Mutational analysis of a minibinder against a bacterial ArsR-type protein

The binder covers a mostly helical, largely hydrophobic surface on a bacterial HTH arsR-type domain-containing protein. It is a 71-residue minibinder that meets this surface with two helices.

Target sequence: MAVHKKEAFSQAEQDLAAFAKALAHPARIAILKVLAEKCECICGEIVEILPLAQSTVSQHLKELKEAGLISGSIDGPRSCYCINYEAFKKMGSSFQGLMDAMKDPGTKCC

Starting binder sequence: SPALRALAPFLRPMRAFMYPVSVDVLREERRRRGEEGEEAEREVRREAEETAKDTADMFGRIMLREILENQ

Co-folded model of the target and the binder:
């Protein structure tokens, strides 16, 4: 059954896949690079400092927030967006686990 | 530093991991715009390679900060 095979994957592997899909767009990486370079939180009209068309920025911010990669403290005329470092820490540990599994003695990938 | 050495073997595998995901995402986006064919596929792969590099780079910076603050 597909469900039983899916349940055989660890939760960490499933979370890593969702994390990767959320990251896998140059616009979302551009947003994260700006946040990482500018002291993790940016408040105000973030669109003005991004190398992105205004019409697409809010969709990408929404996708990053829904995936848990950023958090927002938003009300009124100023929005604040911050990198969720706990999410990245968790995913780094999950990725390390994946790399360790790929180095099993009987199989070496590339 | 030990933290930097712990991250160095991370970055190339992370790039390799992200590349096929980026290809799928970018190819689907172009399909929704009706952009298909050999040239569109070439552009998808070029963009995906750059995105995977940027992802690994950004991830490494974020992880290094988190490791140093929580060790």
């Amino acid at each position: 059954m597909a469900v039983h095979k899916k349940e055989a994957f660890s939760q960490a592997e499933q979370d890593l896949a969702a994390f990767a899909k959320a990251l896998a767009h140059p616009a979302r990486i551009a947003i994260l690079k700006v946040l990482a370079e500018k002291c993790e939180c940016i408040c105000g009209e973030i669109v003005e400092i991004l190398p992105l068309a205004q019409s697409t920025v809010s969709q990408h911010l929404k996708e990053l927030k829904e995936a848990g990669l950023i958090s927002g403290s938003i009300d009124g005329p100023r929005s604040c967006y911050c990198i969720n470092y706990e999410a990245f820490k968790k995913m780094g540990s999950s990725f390390q686990g994946l790399m360790d599994a790929m180095k099993d003695p009987g199989t070496k990938c590339c | 530093s030990p933290a930097l050495r712990a991250l160095a073997p991370f970055l190339r595998p992370m790039r390799a991991f992200m590349y096929p995901v980026s290809v799928d995402v970018l190819r689907e986006e172009r399909r929704r715009r009706g952009e298909e064919g050999e040239e569109a596929e070439r552009e998808v792969r070029r963009e995906a390679e750059e995105t995977a590099k940027d992802t690994a780079d950004m991830f490494g910076r974020i992880m290094l900060r988190e490791i140093l603050e929580n060790q």

Binder helix 1 runs from target F95 and M99 across A20 and A24 to H25 and P26. Helix 2 covers target L23, I29 and L32 and the aromatic residues F19, Y85 and F88. Each mutant is compared with the parent sequence, meaning the best design up to that point, and all mutations are in the binder. The structures and outcomes are model predictions, and none has been tested by experiment.

1. M18I/I62S changes M18, which rests on target A20, L23 and A24, and I62, which meets target I83, Y85 and F88. The mutant is predicted to be less able to bind. I18 keeps only target A20, S62 merely grazes target F88 and K89, and binder V25 and T51 also lose contacts. Reduced hydrophobic packing on either helix could be responsible.

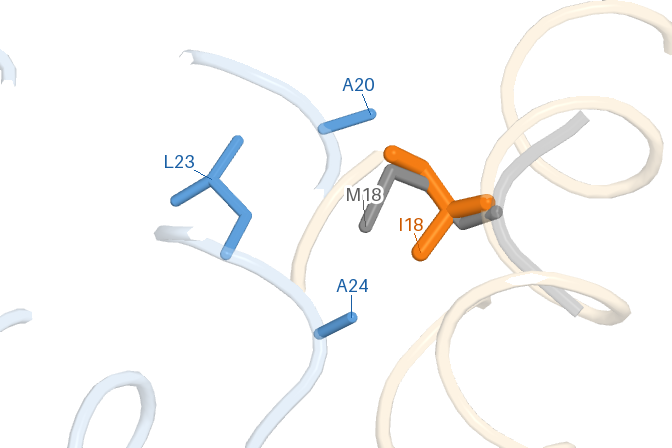
M18I beside target A20, L23 and A24, with the old side chain gray, the new one orange and target residues blue. Each close-up shows one of several predicted models, with close polar atoms joined by dashes; the text counts only contacts that most of the models share.

2. S22T/F59M alters S22, which brushes target A24, and F59, which lies against target F19, M91 and G92. In silico, this looks like an upgrade, and both mutations are carried forward. T22 settles onto target A24 and M59 meets target F19 and F88, although binder F10 loses target M99. Threonine's extra methyl group may fill a gap, or flexible methionine may fit better among the aromatic rings.

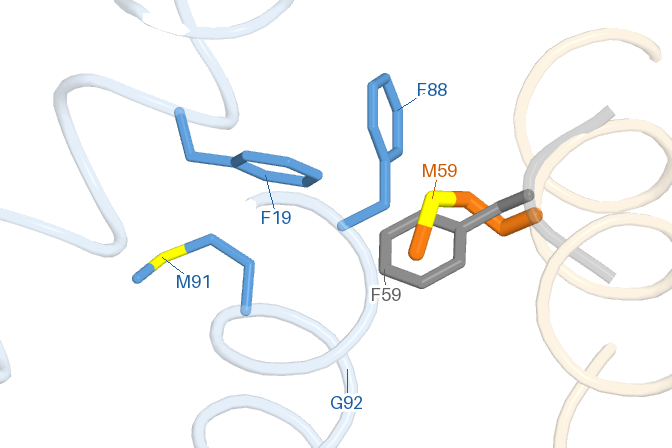
F59M with target F19, F88, M91 and G92.

3. F17W/E29P/R65K replaces F17, seated on target L16, A20 and F95; E29, hydrogen-bonded to target H25; and R65, now only skimming target A36 and Y85. So mutated, the binder is expected to bind much less strongly. W17 keeps the old contacts and adds target M91, K65 grazes target Y85, and P29 has no stable contact. Proline removes the hydrogen bond and may distort helix 1, though its effect is not isolated.

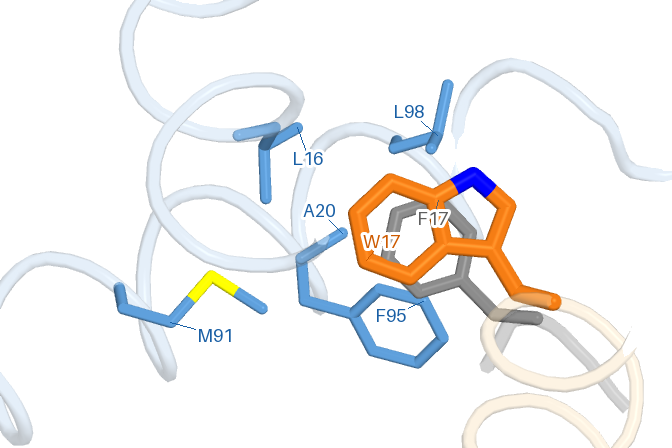
F17W with target L16, A20, M91, F95 and L98.

4. L26F/E29V/E47N changes L26 and E47, both against target P26, along with E29, the partner of target H25. There is reason to expect much weaker binding. The mutant cannot be placed reliably on the target, so its contacts are unknown. Valine's side chain cannot form the hydrogen bond, and phenylalanine may crowd target P26.

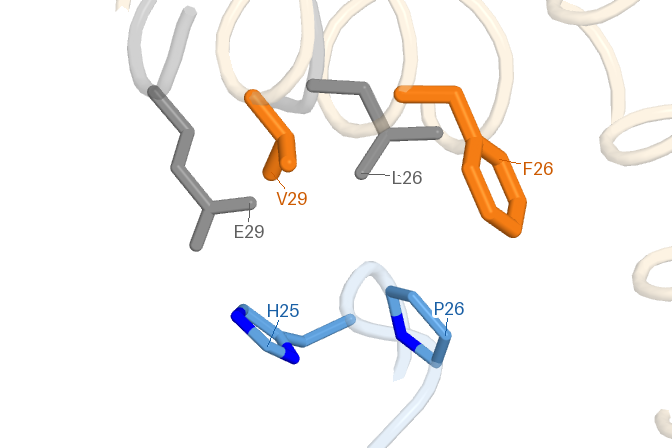
L26F and E29V with target H25 and P26.

5. F17W/R65L enlarges the ring lying on target L16, A20 and F95 and replaces the arginine near target A36 and Y85. Relative to the parent sequence, it is predicted to be detrimental to binding. W17 keeps the same partners, L65 makes no lasting contact, and binder M58 loses target K33. Tryptophan may fit less well, but the contacts offer no clear explanation.

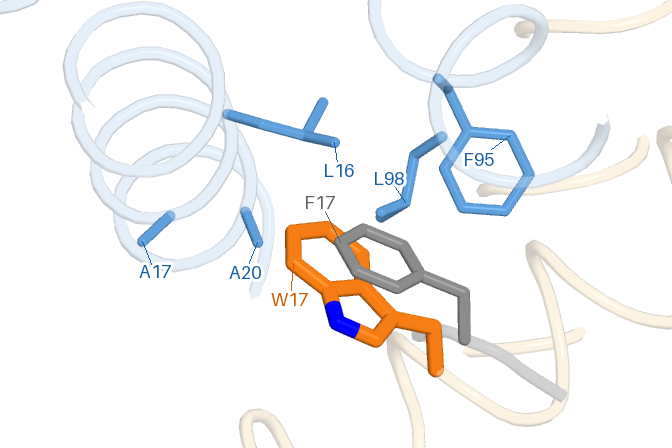
F17W with target L16, A17, A20, F95 and L98.

6. F17W/I62T changes F17, on target L16, A20 and F95, and I62, on target Y85 and F88. The modelled mutant is far less able to bind, and no dependable bound structure emerges. As in mutant 1, a smaller polar residue at position 62 may suit the aromatic patch poorly, although W17 could share the cost.

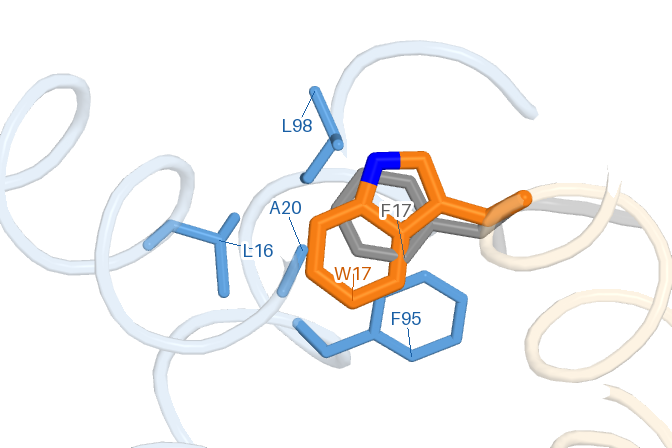
F17W with target L16, A20, F95 and L98.

7. M63R replaces a methionine that rests on target G92. Computationally, it looks like an improvement, and it enters the parent sequence. R63 only lightly touches target G92, S93 and Q96, while binder M58 loses target K33 and binder E66 loses a salt bridge to target K89. The gain belongs to this mutation alone, yet the contacts do not explain it. Arginine may be better suited to this polar edge.

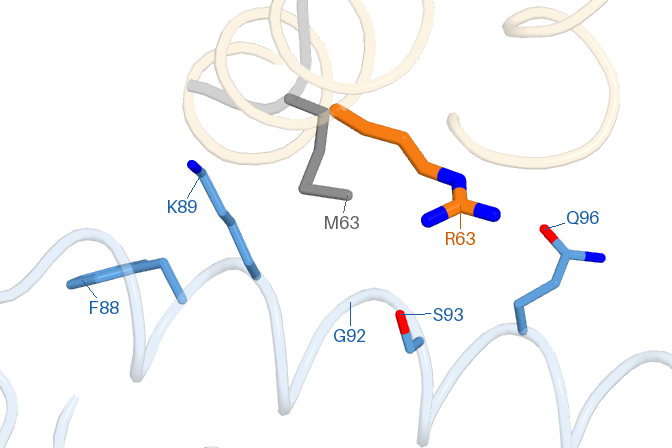
M63R with target F88, K89, G92, S93 and Q96.

8. F17M/E29S/T51I alters F17, on target L16, A20 and F95; E29, bonded to target H25; and T51, on target P26. With these mutations, the binder is predicted to bind far less strongly. Its placement is uncertain. Plausible causes include the missing aromatic ring and a serine too short to reach target H25.

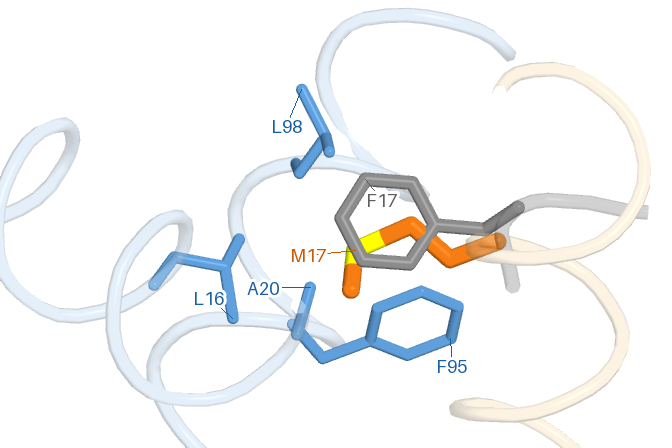
F17M with target L16, A20, F95 and L98.

9. E47L/T55V/R65F changes T55, which sits against target L23 and I29, plus E47 and R65, which now lack stable contacts. Stronger binding is expected, and all three mutations are kept. V55 retains the same partners, while L47 and F65 remain unengaged. Binder D54 gains target I29, and binder T51 loosens from target P26. Exchanging a hydroxyl for a methyl group at position 55 probably suits its aliphatic neighbours, but no mutant separates the three contributions.

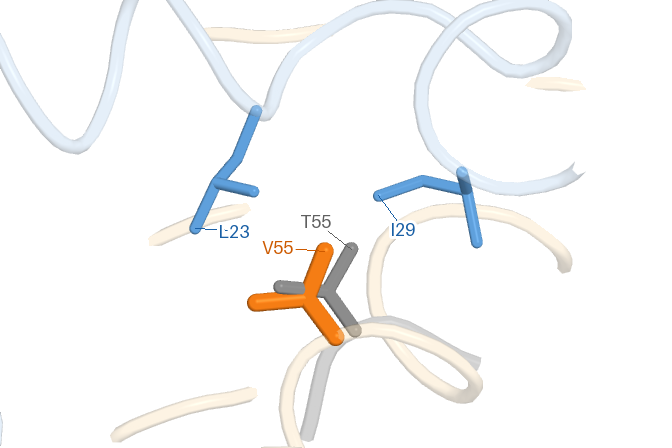
T55V with target L23 and I29.

10. P13V/L47M replaces P13, which lies on target F95 and M99, and L47, which has no regular partner. The pair is predicted to be highly detrimental relative to the parent sequence. No reliable complex is obtained. Proline may shape this stretch of helix 1 to fit the target, though an effect of M47 cannot be excluded.

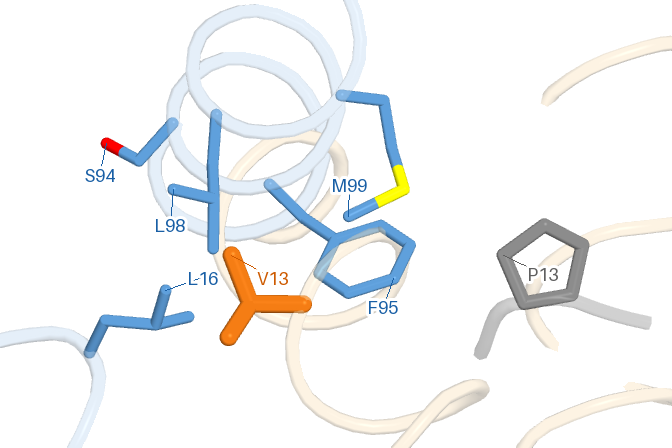
P13V, overlaid on the parent's pose, with target L16, S94, F95, L98 and M99.

11. F10Q/V21L/V55F changes F10, on target G92 and F95; V21, on target A20 and A24; and V55, on target L23 and I29. The mutant is predicted to be much less able to bind. Q10 only grazes target Q96, L21 hardly meets the two alanines, and F55 adds target F19. Binder T51 gains contacts as binder F17, M18 and D54 lose some. The larger side chains may displace the helices, while glutamine gives up hydrophobic packing.

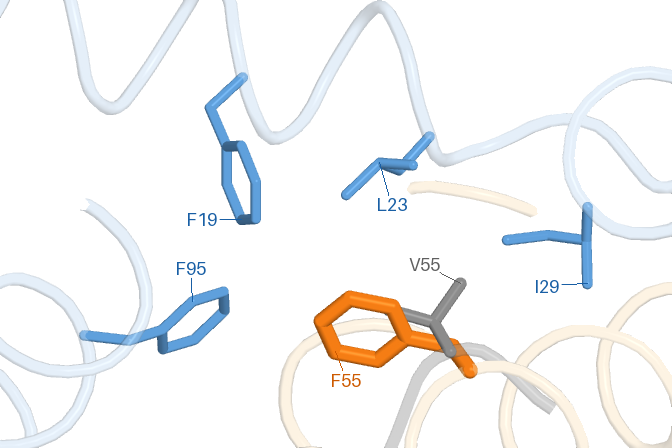
V55F with target F19, L23, I29 and F95.

12. M14E/F17L/M18L alters M14, on target F95; F17, on target L16, A20 and F95; and M18, on target A20, L23 and A24. In silico, this looks like a large downgrade. E14 and L18 keep the old partners, but L17 reaches only target F95, and binder F10, V21 and V25 lose contacts. A charge against the target's aromatic ring and a smaller residue at position 17 could both loosen helix 1.

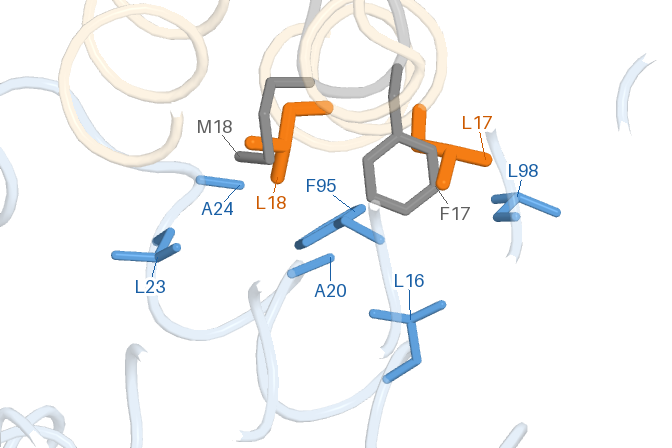
M18L and F17L with target L16, A20, L23, A24, F95 and L98.

13. F17M/E29V/T51V changes F17, on target L16, A20 and F95; E29, bonded to target H25; and T51, which now just brushes target L23, H25, P26 and I29. The resulting binder is expected to bind much less strongly. Its bound arrangement is unresolved. As in mutant 8, losing the ring and the hydrogen bond together is a plausible cause.

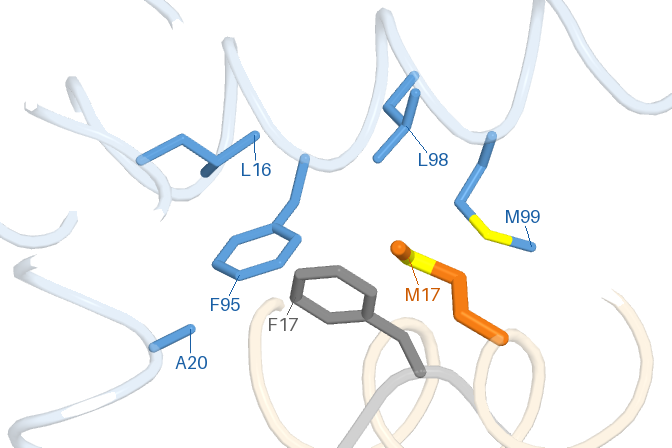
F17M with target L16, A20, F95, L98 and M99.

14. E38D/M59F/E66D shortens E38, which has no stable contact, and E66, which touches target K89, and restores phenylalanine where M59 meets target F19 and F88. There is reason to expect weaker binding. F59 contacts target L23, F88, M91 and G92 but loses target F19, whereas the acidic positions keep their roles. Together with mutant 2, this suggests that methionine fits better, although neither comparison isolates it.

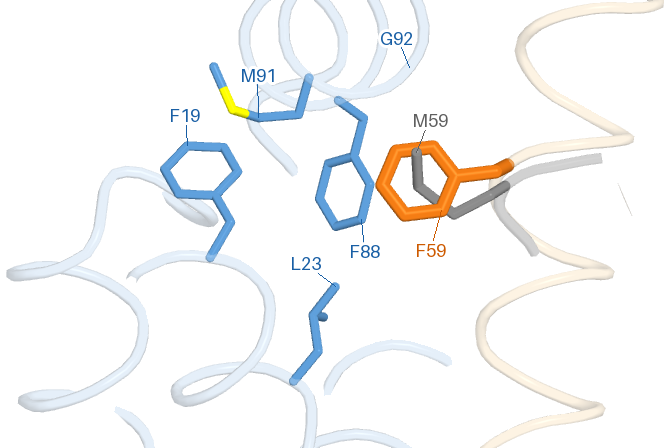
M59F with target F19, L23, F88, M91 and G92.

15. E29D/L47P/D54P changes E29, bonded to target H25; the unengaged L47; and D54, which touches target I29 and forms a salt bridge with target K33. Against the parent sequence, the predicted effect is strongly detrimental. No trustworthy binding geometry is found. Two prolines probably disrupt helix 2, P54 cannot form the salt bridge, and D29 may fall short of target H25.

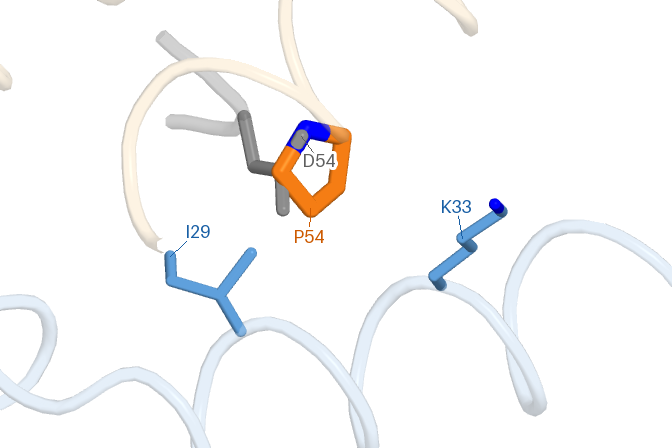
D54P with target I29 and K33.

16. L26M/M59L alters L26, on target H25 and P26, and M59, on target F19 and F88. The modelled mutant is less able to bind. M26 keeps only target P26, L59 trades target F19 for M91, and binder T51 gains target A24. The lost packing on target H25 or F19 may account for the decline.

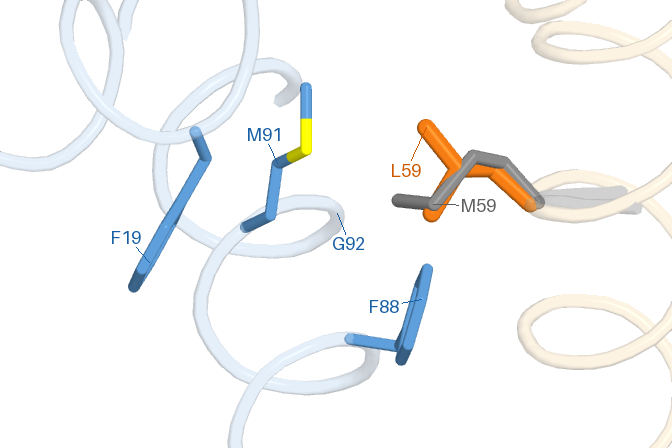
M59L with target F19, F88, M91 and G92.

17. L26D places an acidic residue where leucine lies against target H25 and P26. Computationally, it looks like a major downgrade. D26 makes no stable contact, and binder E29 no longer packs against target H25. This single mutation suggests that leucine both covers the two target rings and steadies the nearby glutamate.

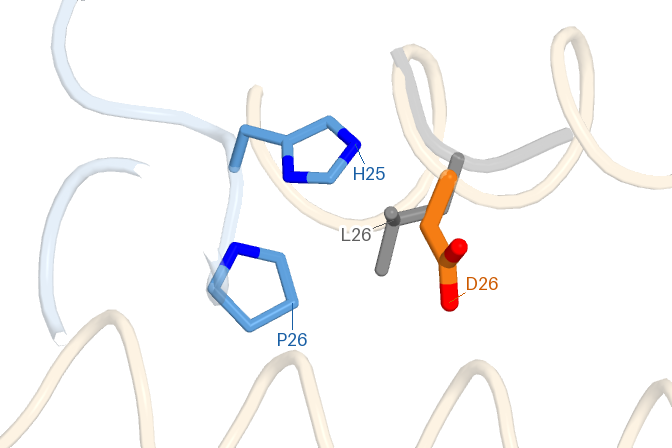
L26D with target H25 and P26.

The best design overall is mutant 9, which carries S22T/E47L/T55V/F59M/M63R/R65F relative to the start. It is predicted to bind far better than the starting design, and its interface is modelled with confidence.

Final binder sequence: SPALRALAPFLRPMRAFMYPVTVDVLREERRRRGEEGEEAEREVRRLAEETAKDVADMMGRIRLFEILENQ

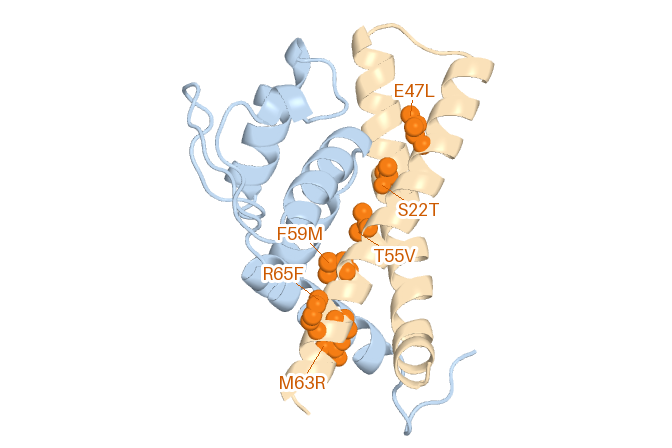
The final complex, with the target pale blue, the binder pale orange and side chains that differ from the start as orange spheres.

The predictions favor a closely fitted hydrophobic face with polar contacts at its edges. On binder helix 1, F10, P13 and M14 gather around target F95, and F17 spans target L16, A20 and F95. Every mutant that replaces F17 fares worse, though always with other mutations present. Binder M18, followed by the compact V21, T22 and V25, covers the patch around target A20 and A24. Target H25 and P26 favor a nonpolar leucine at binder position 26, beside a hydrogen-bonding glutamate at 29.

On helix 2, the favored pattern is an aspartate at 54 for target K33, a small nonpolar residue at 55 for target L23 and I29, methionines at 58 and 59 around target F88, and isoleucine at 62 for target Y85 and F88. At the rim, arginine is preferred to methionine at 63. The predictions argue most directly against an acidic residue at 26. Combined mutations also caution against polar replacements at 10, 14 and 62, extra bulk at 21 and 55, and new prolines within either helix.